Engineer: A phenylalanine on a loop marks this site on the DNA/RNA nuclease SfsA, from Eubacteriales, and three helices of a 63-residue minibinder gather around it.

The target sequence is: MQLPVKIIRGIFIEELKNRFLCSVLIDDTLIECYVPSSCRLGNFLELSGKQVLLVPTQSPKARTRYALLAIPYKRSYILLNTGLSNKIIEESIKRRYFSFMGKRNQLMREHVIDGYKSDLYVKDSDTLIEIKSVISLNRVADFPTVFSERSLMQLNQIYELLCKGHHAAFIITSLNPYVKEIHMDRDSKLYEAMQPCLEKGMQLMAFSIGFSKEEIMIKNKLPIL

The starting binder is: MTREEALALIAAIEDAANSGDPETFEELVSEGTKDPQFKEVLEQLDALDDDEFEKALVRFLLG

Structure prediction before any mutation:
């Protein structure tokens, strides 16, 4: 997937006291930039002097002109925008990874059934798709990383729809391409809510997301253990 | 703002980031930076790793 906006390159200077902000040198000017991530840049203290990727800010109320898009990690980049996971899965829906859904010619975004809004919906196969993203520096990424009442409510709603004969997939994406495995926290309240969905046939899948040559793609299907 | 309001704002910023909603994220961070209580609370939480940071916010939200 090519990004719909022009990518700006800058040199990372430092993390600010506010973890949602950083300083970047862009065209010889030191500019404050958003860090649109729940992941702390302190885990990337080696970023000083390295090239980072940025996009223009979108809010007219924004205090700065740019936001980080991706940070360098090893020989690749880690994407910070979790909304790109939905777009990558959407563009990839006809790939063999998703053949279990059958026909995948009619895909809708943010489709609502019985008060549940799915990230994607495959109308041909009546399949509801929920997508959750993680950012981890480890080869094995834990999931979930945080409690989410919204995610519990979504899973309860998905369960009711599965009981009515709908189909569902729950997809975990890693924005770090070097993650090789998802570890499911089987003691979490999220997993407890997920088990009835799995028993009713919800598919559980995971992928790593790569970024190369200004293109975003699914890199690997990941085991969930 | 109050400490409770600052914690709620930080949680909302985290939710916007995790939802991939850059417009909301940018707006909320911009609002937070105008208030010294937000800065103070955020700095207090800064010493936590990402997992502990998120657990602290969840504990607050669940009450």

Analyst: That residue is the target's Phe20. Every structure and outcome here is computed, and none is measured. Each mutant is compared with its parent, the best design up to that point.

Engineer: Take L42Q, in binder helix 3. Leu42 rests against the target's Asn18, Arg19 and Phe20. What happens?

Analyst: The mutant is predicted to bind more weakly, so Leu42 stays. Of those target residues, glutamine keeps only Asn18. A polar amide is probably a poor partner for the aromatic ring.

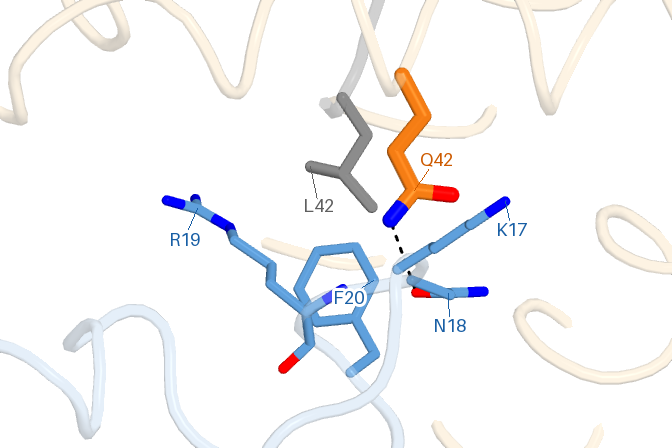
L42Q near target Lys17, Asn18, Arg19 and Phe20, with the old side chain gray, the new one orange and target residues blue. Dashes in these pictures mark polar contacts in a single prediction; the text goes by what most predictions agree on, which may be fewer bonds.

Engineer: What about I13L, F25L and D50K together? Binder Ile13 touches target Phe20, Phe25 lies against target Phe20, Tyr34, Val35 and Pro36, and Asp50 forms a salt bridge with target Arg19 while touching Arg40.

Analyst: The modelled interface deteriorates sharply, and all three are dropped. No reliable pose emerges. Losing an aromatic ring or putting a positive charge beside arginines could each hurt, but the effects cannot be separated.

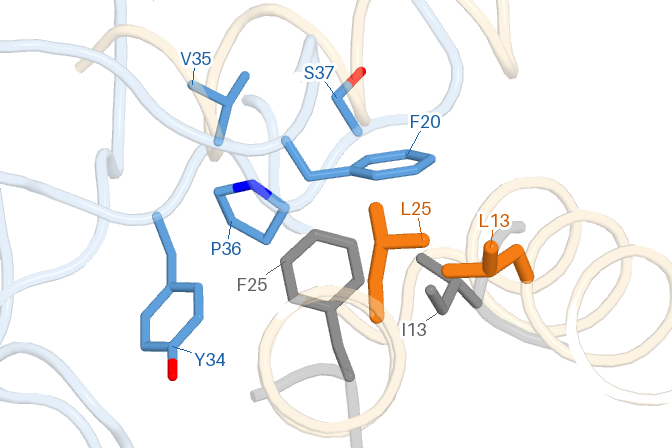
F25L and I13L, overlaid on the parent's pose, with target Phe20, Tyr34, Val35 and Pro36.

Engineer: How does L42I fare, replacing that same leucine beside target Asn18, Arg19 and Phe20?

Analyst: It is predicted to bind more tightly and becomes the parent. Ile42 touches target Asn18 and Phe20. Binder Glu43 and Asp46 now reach target Lys17, and Asp50 hydrogen-bonds to target Asn43. Isoleucine stays hydrophobic while branching closer to the backbone, which may seat the helix better.

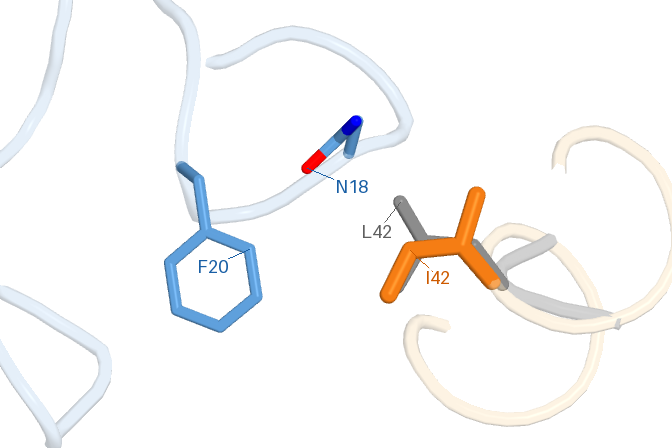
L42I beside target Asn18 and Phe20, with the earlier binder overlaid on the mutant's pose.

Engineer: And A47P, in the binder loop after helix 3? Ala47 only grazes target Arg40.

Analyst: This is expected to be a stronger binder, and the proline is carried forward. It makes no lasting target contact. Binder Ser19 and Asp50 gain contact with target Glu110 and Cys39 respectively, while binder Asp46 loses bonds to target Arg19 and Arg40. The contacts do not clearly explain the gain; proline may stiffen the loop.

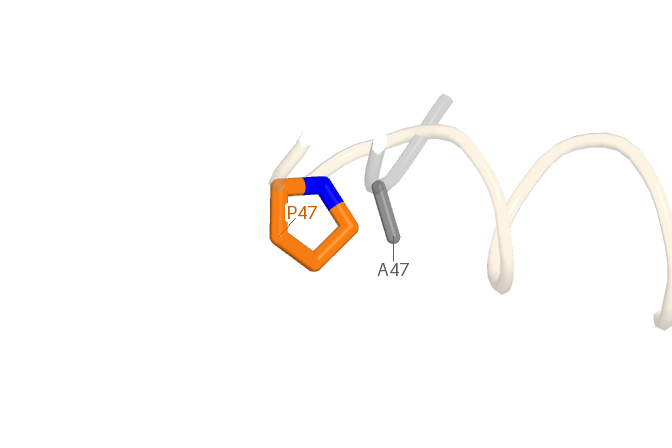
A47P, with no target residue close enough to draw.

Engineer: Binder Ser19, in helix 1, touches and hydrogen-bonds to target Glu110. What does S19Y do?

Analyst: The mutant is predicted to bind far more weakly, so serine remains. The binder cannot be placed with confidence. Tyrosine also has a hydroxyl, but its ring may be too bulky here.

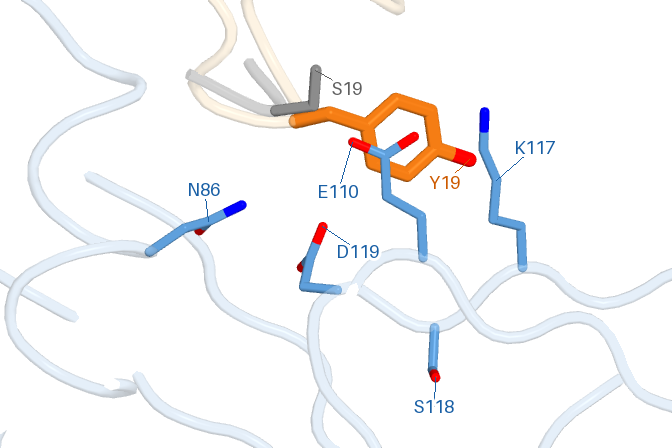
S19Y, overlaid on the parent's pose, with target Asn86, Glu110, Lys117 and Asp119.

Engineer: Consider A17I, P22E and D46S. Binder Ala17 touches target Ser37 and shares a backbone hydrogen bond with Gly83. Binder Pro22 meets target Gln58, and Asp46 touches target Lys17 and pairs with Arg40.

Analyst: The modelled interface improves, and all three enter the parent. Ile17 spans target Phe20, Pro36, Ser37 and Ser38, and Glu22 still meets target Gln58. Ser46 hydrogen-bonds to the target backbone at Lys17 and Arg19. Some contacts go, including those of binder Glu14 with target Phe20 and Arg150. Broader packing and the backbone bonds may outweigh that loss, though no change can take the credit alone.

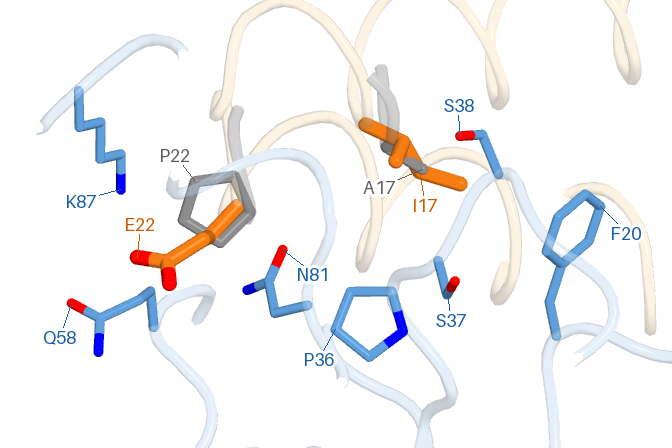
A17I and P22E with target Phe20, Pro36, Ser37, Ser38 and Gln58.

Engineer: In binder helix 4, Phe53 leans on target Arg19. What follows from F53S?

Analyst: A weaker binder is expected, so Phe53 is kept. Serine has no stable target contact, and binder Asp50 loses its salt bridge to target Arg19, although contacts form elsewhere. The ring may hold that arginine in position.

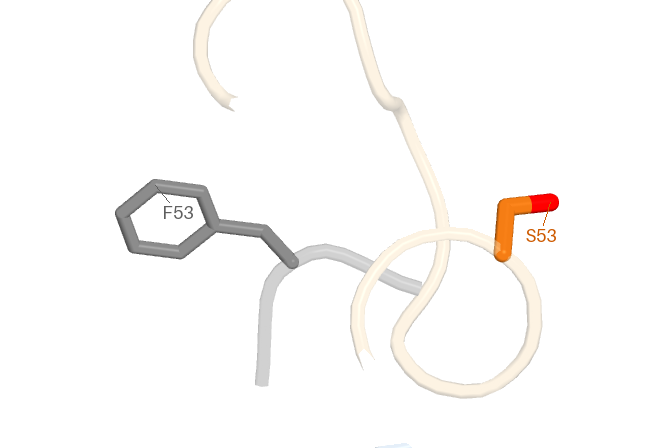
F53S, with the earlier binder overlaid on the mutant's pose and no target residue close enough to draw.

Engineer: What of E22L, where the binder's glutamate touches target Gln58?

Analyst: Predicted binding is about the same, and the parent keeps Glu22. Leucine lies against target Pro36 instead, perhaps trading one contact for another of similar value.

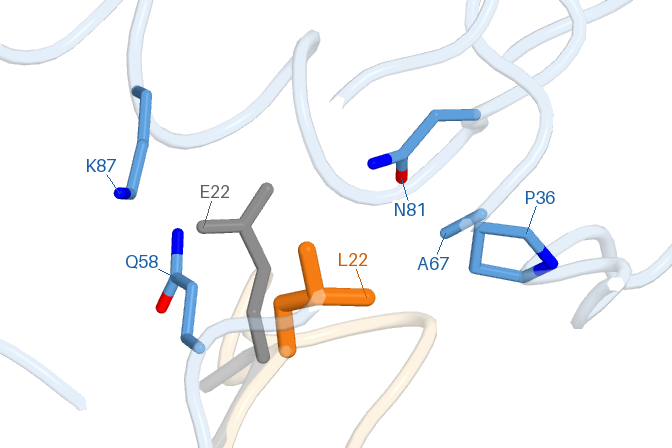
E22L with target Pro36, Gln58, Asn81 and Lys87.

Engineer: L48K changes a binder loop residue that just brushes target Arg19 and Arg40. How does it compare?

Analyst: It is predicted to bind much more weakly and is discarded. Lysine finds no steady partner. Binder Ser46 and Asp50 lose their hold on target Arg19, which now pairs with binder Glu14. A positive charge near two arginines may disrupt this patch, or leucine may support the binder's own fold.

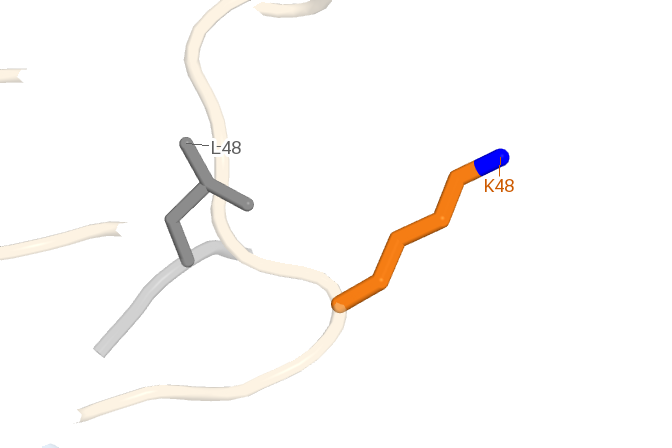
L48K, with the earlier binder overlaid on the mutant's pose and no target residue near enough to show.

Engineer: Suppose E23D, D51E and F53H come together. Binder Glu23 touches target Ser59, Asp51 hydrogen-bonds to the backbone of target Phe147, and Phe53 rests on target Arg19.

Analyst: The modelled interface deteriorates greatly, and none is kept. Asp23 touches target Gln58 and bonds to the backbone of Ser59. Glu51 only skims target Val146 and Phe147, and His53 hardly reaches target Arg19. That echoes F53S, but the blame cannot be pinned on one change.

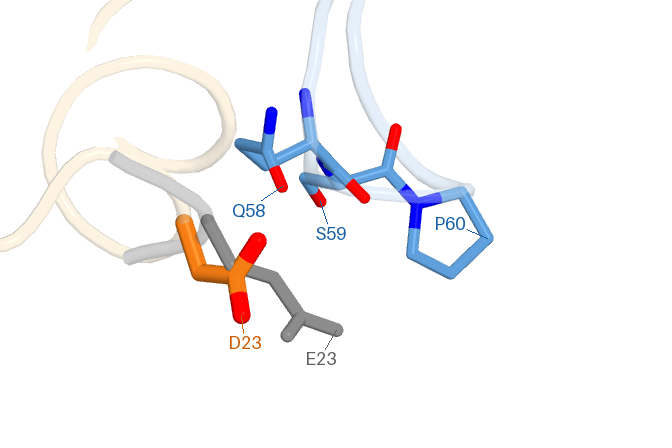
E23D with target Gln58, Ser59 and Pro60.

Engineer: Binder Glu43, in helix 3, sits against target Lys17. What is the prediction for E43M?

Analyst: It is expected to be a far weaker binder, so Glu43 stays. There is no dependable pose to inspect. A negative charge near the lysine may matter, and methionine has none.

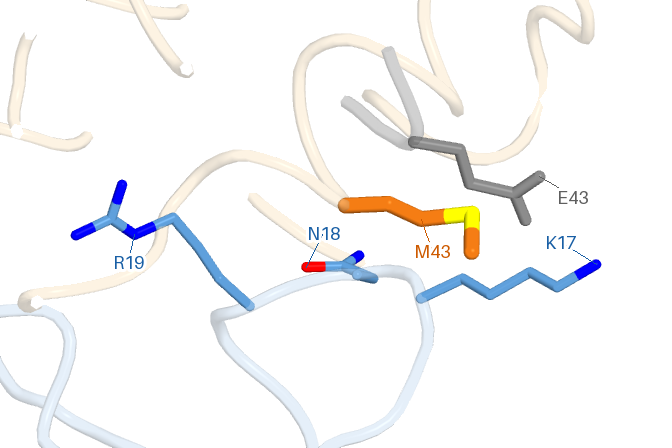
E43M, overlaid on the parent's pose, with target Lys17, Asn18 and Arg19.

Engineer: And E26Q, in binder helix 2? Glu26 touches target Tyr34, Thr57 and Gln58. Its backbone bonds to that tyrosine, and it also bonds to the target backbone at Gln58 and Ser59.

Analyst: Predicted binding is essentially unchanged, and the parent stands. Gln26 keeps target Tyr34 and Thr57 but loses Gln58 and Ser59. This suggests that neither the charge nor those lost bonds are essential.

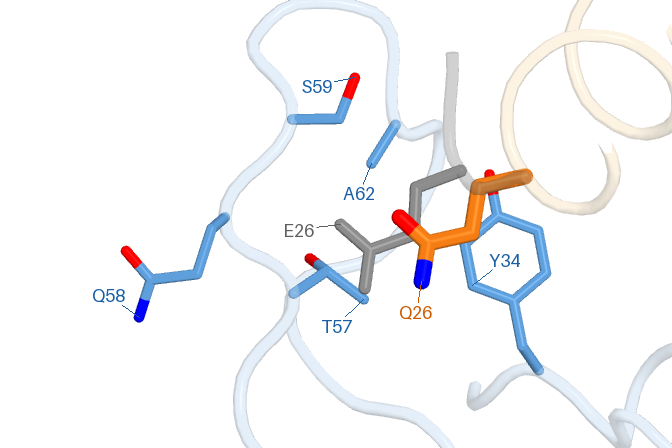
E26Q with target Tyr34, Thr57, Gln58 and Ser59.

Engineer: Binder Glu54, in helix 4, makes only glancing contact with target Ser148 and Glu149. What does E54A bring?

Analyst: The mutant is predicted to bind far more weakly and is set aside. It has no trustworthy pose, and the old contacts do not explain so large an effect. Attraction to nearby target Arg150 is one possible role for the glutamate.

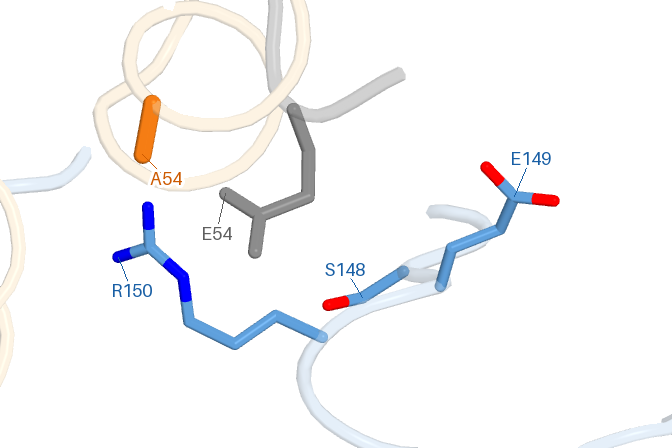
E54A, overlaid on the parent's pose, with target Ser148, Glu149 and Arg150.

Engineer: Its neighbor in the binder, Lys55, lies against target Phe147. How about K55S?

Analyst: The modelled interface improves, making this mutant the parent. Ser55 hydrogen-bonds to target Glu149, binder Glu54 to target Ser148, and the backbone of binder Pro47 to target Arg40. Binder Glu14 also regains target Phe20. The shorter side chain may let helix 4 settle more closely.

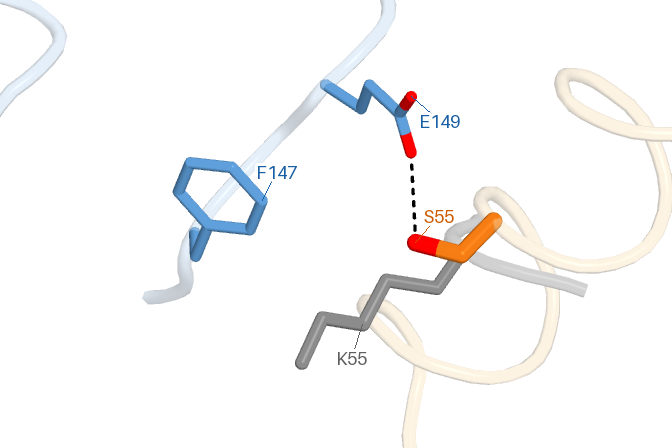
K55S with target Phe147 and Glu149.

Engineer: What happens with P47W, at the binder proline whose backbone bonds to target Arg40?

Analyst: A much weaker binder is expected, so proline stays. The mutant's placement is uncertain. Proline outperforms both alanine and tryptophan, which fits a role in shaping the loop.

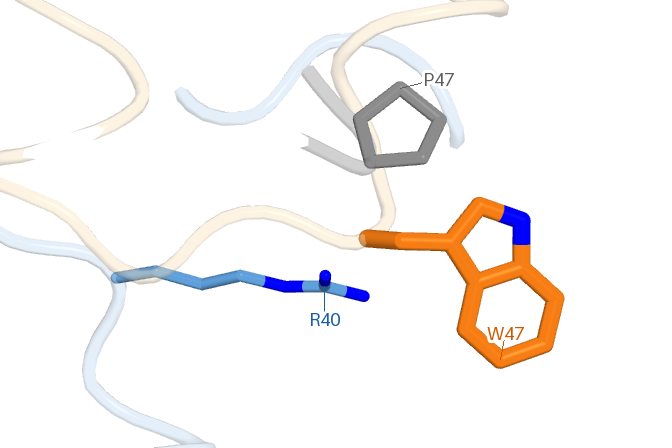
P47W, overlaid on the parent's pose, with target Arg40.

Engineer: Binder Ile42 touches target Asn18 and Phe20. What does I42M do?

Analyst: It is predicted to bind more weakly, and Ile42 is retained. Methionine touches the same residues, but binder Ser46 loses its bonds to the target backbone at Lys17 and Arg19. With the leucine and glutamine results, this suggests that shape matters here as well as hydrophobicity.

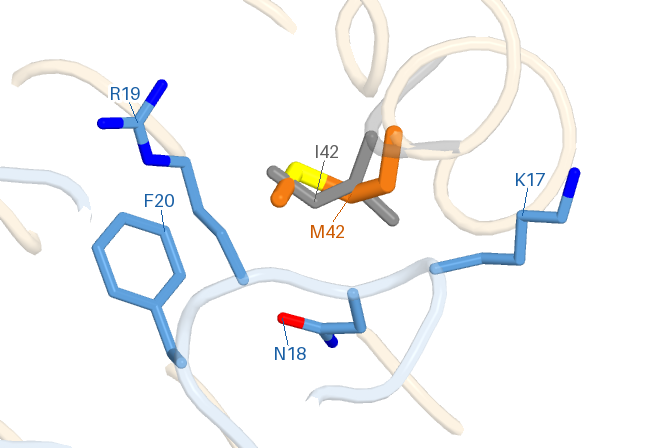
I42M with target Lys17, Asn18, Arg19 and Phe20.

Engineer: Which design comes out best overall?

Analyst: The one carrying A17I, P22E, L42I, D46S, A47P and K55S. It is predicted to bind far more tightly than the starting binder, and its interface is modelled with confidence.

Its sequence is: MTREEALALIAAIEDAINSGDEETFEELVSEGTKDPQFKEVIEQLSPLDDDEFESALVRFLLG

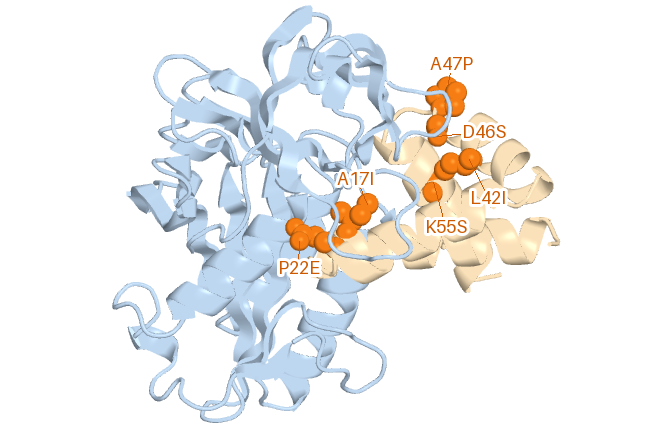
The final complex, with the target pale blue, the binder pale orange and side chains that differ from the start as orange spheres.

Engineer: What does this target want from a binder?

Analyst: The predictions favor a hydrophobic cradle for target Phe20, built from binder Ile13, Ile17, Phe25, Val29 and Ile42, though only position 42 is tested alone. Beside it, they favor acidic Glu43 near target Lys17, with small polar Ser46, acidic Asp50 and aromatic Phe53 around target Arg19. Serines at binder positions 19 and 55 suit target Glu110 and Glu149. Binder Pro47, Leu48 and Glu54 are worth keeping, a reminder that sparse contacts do not make a residue dispensable. Binder positions 22 and 26 tolerate leucine and glutamine respectively.

The predictions disfavor large rings at binder positions 19 and 47, glutamine or methionine at 42, lysine at 48, and removing the ring at 53 or the acids at 43 and 54.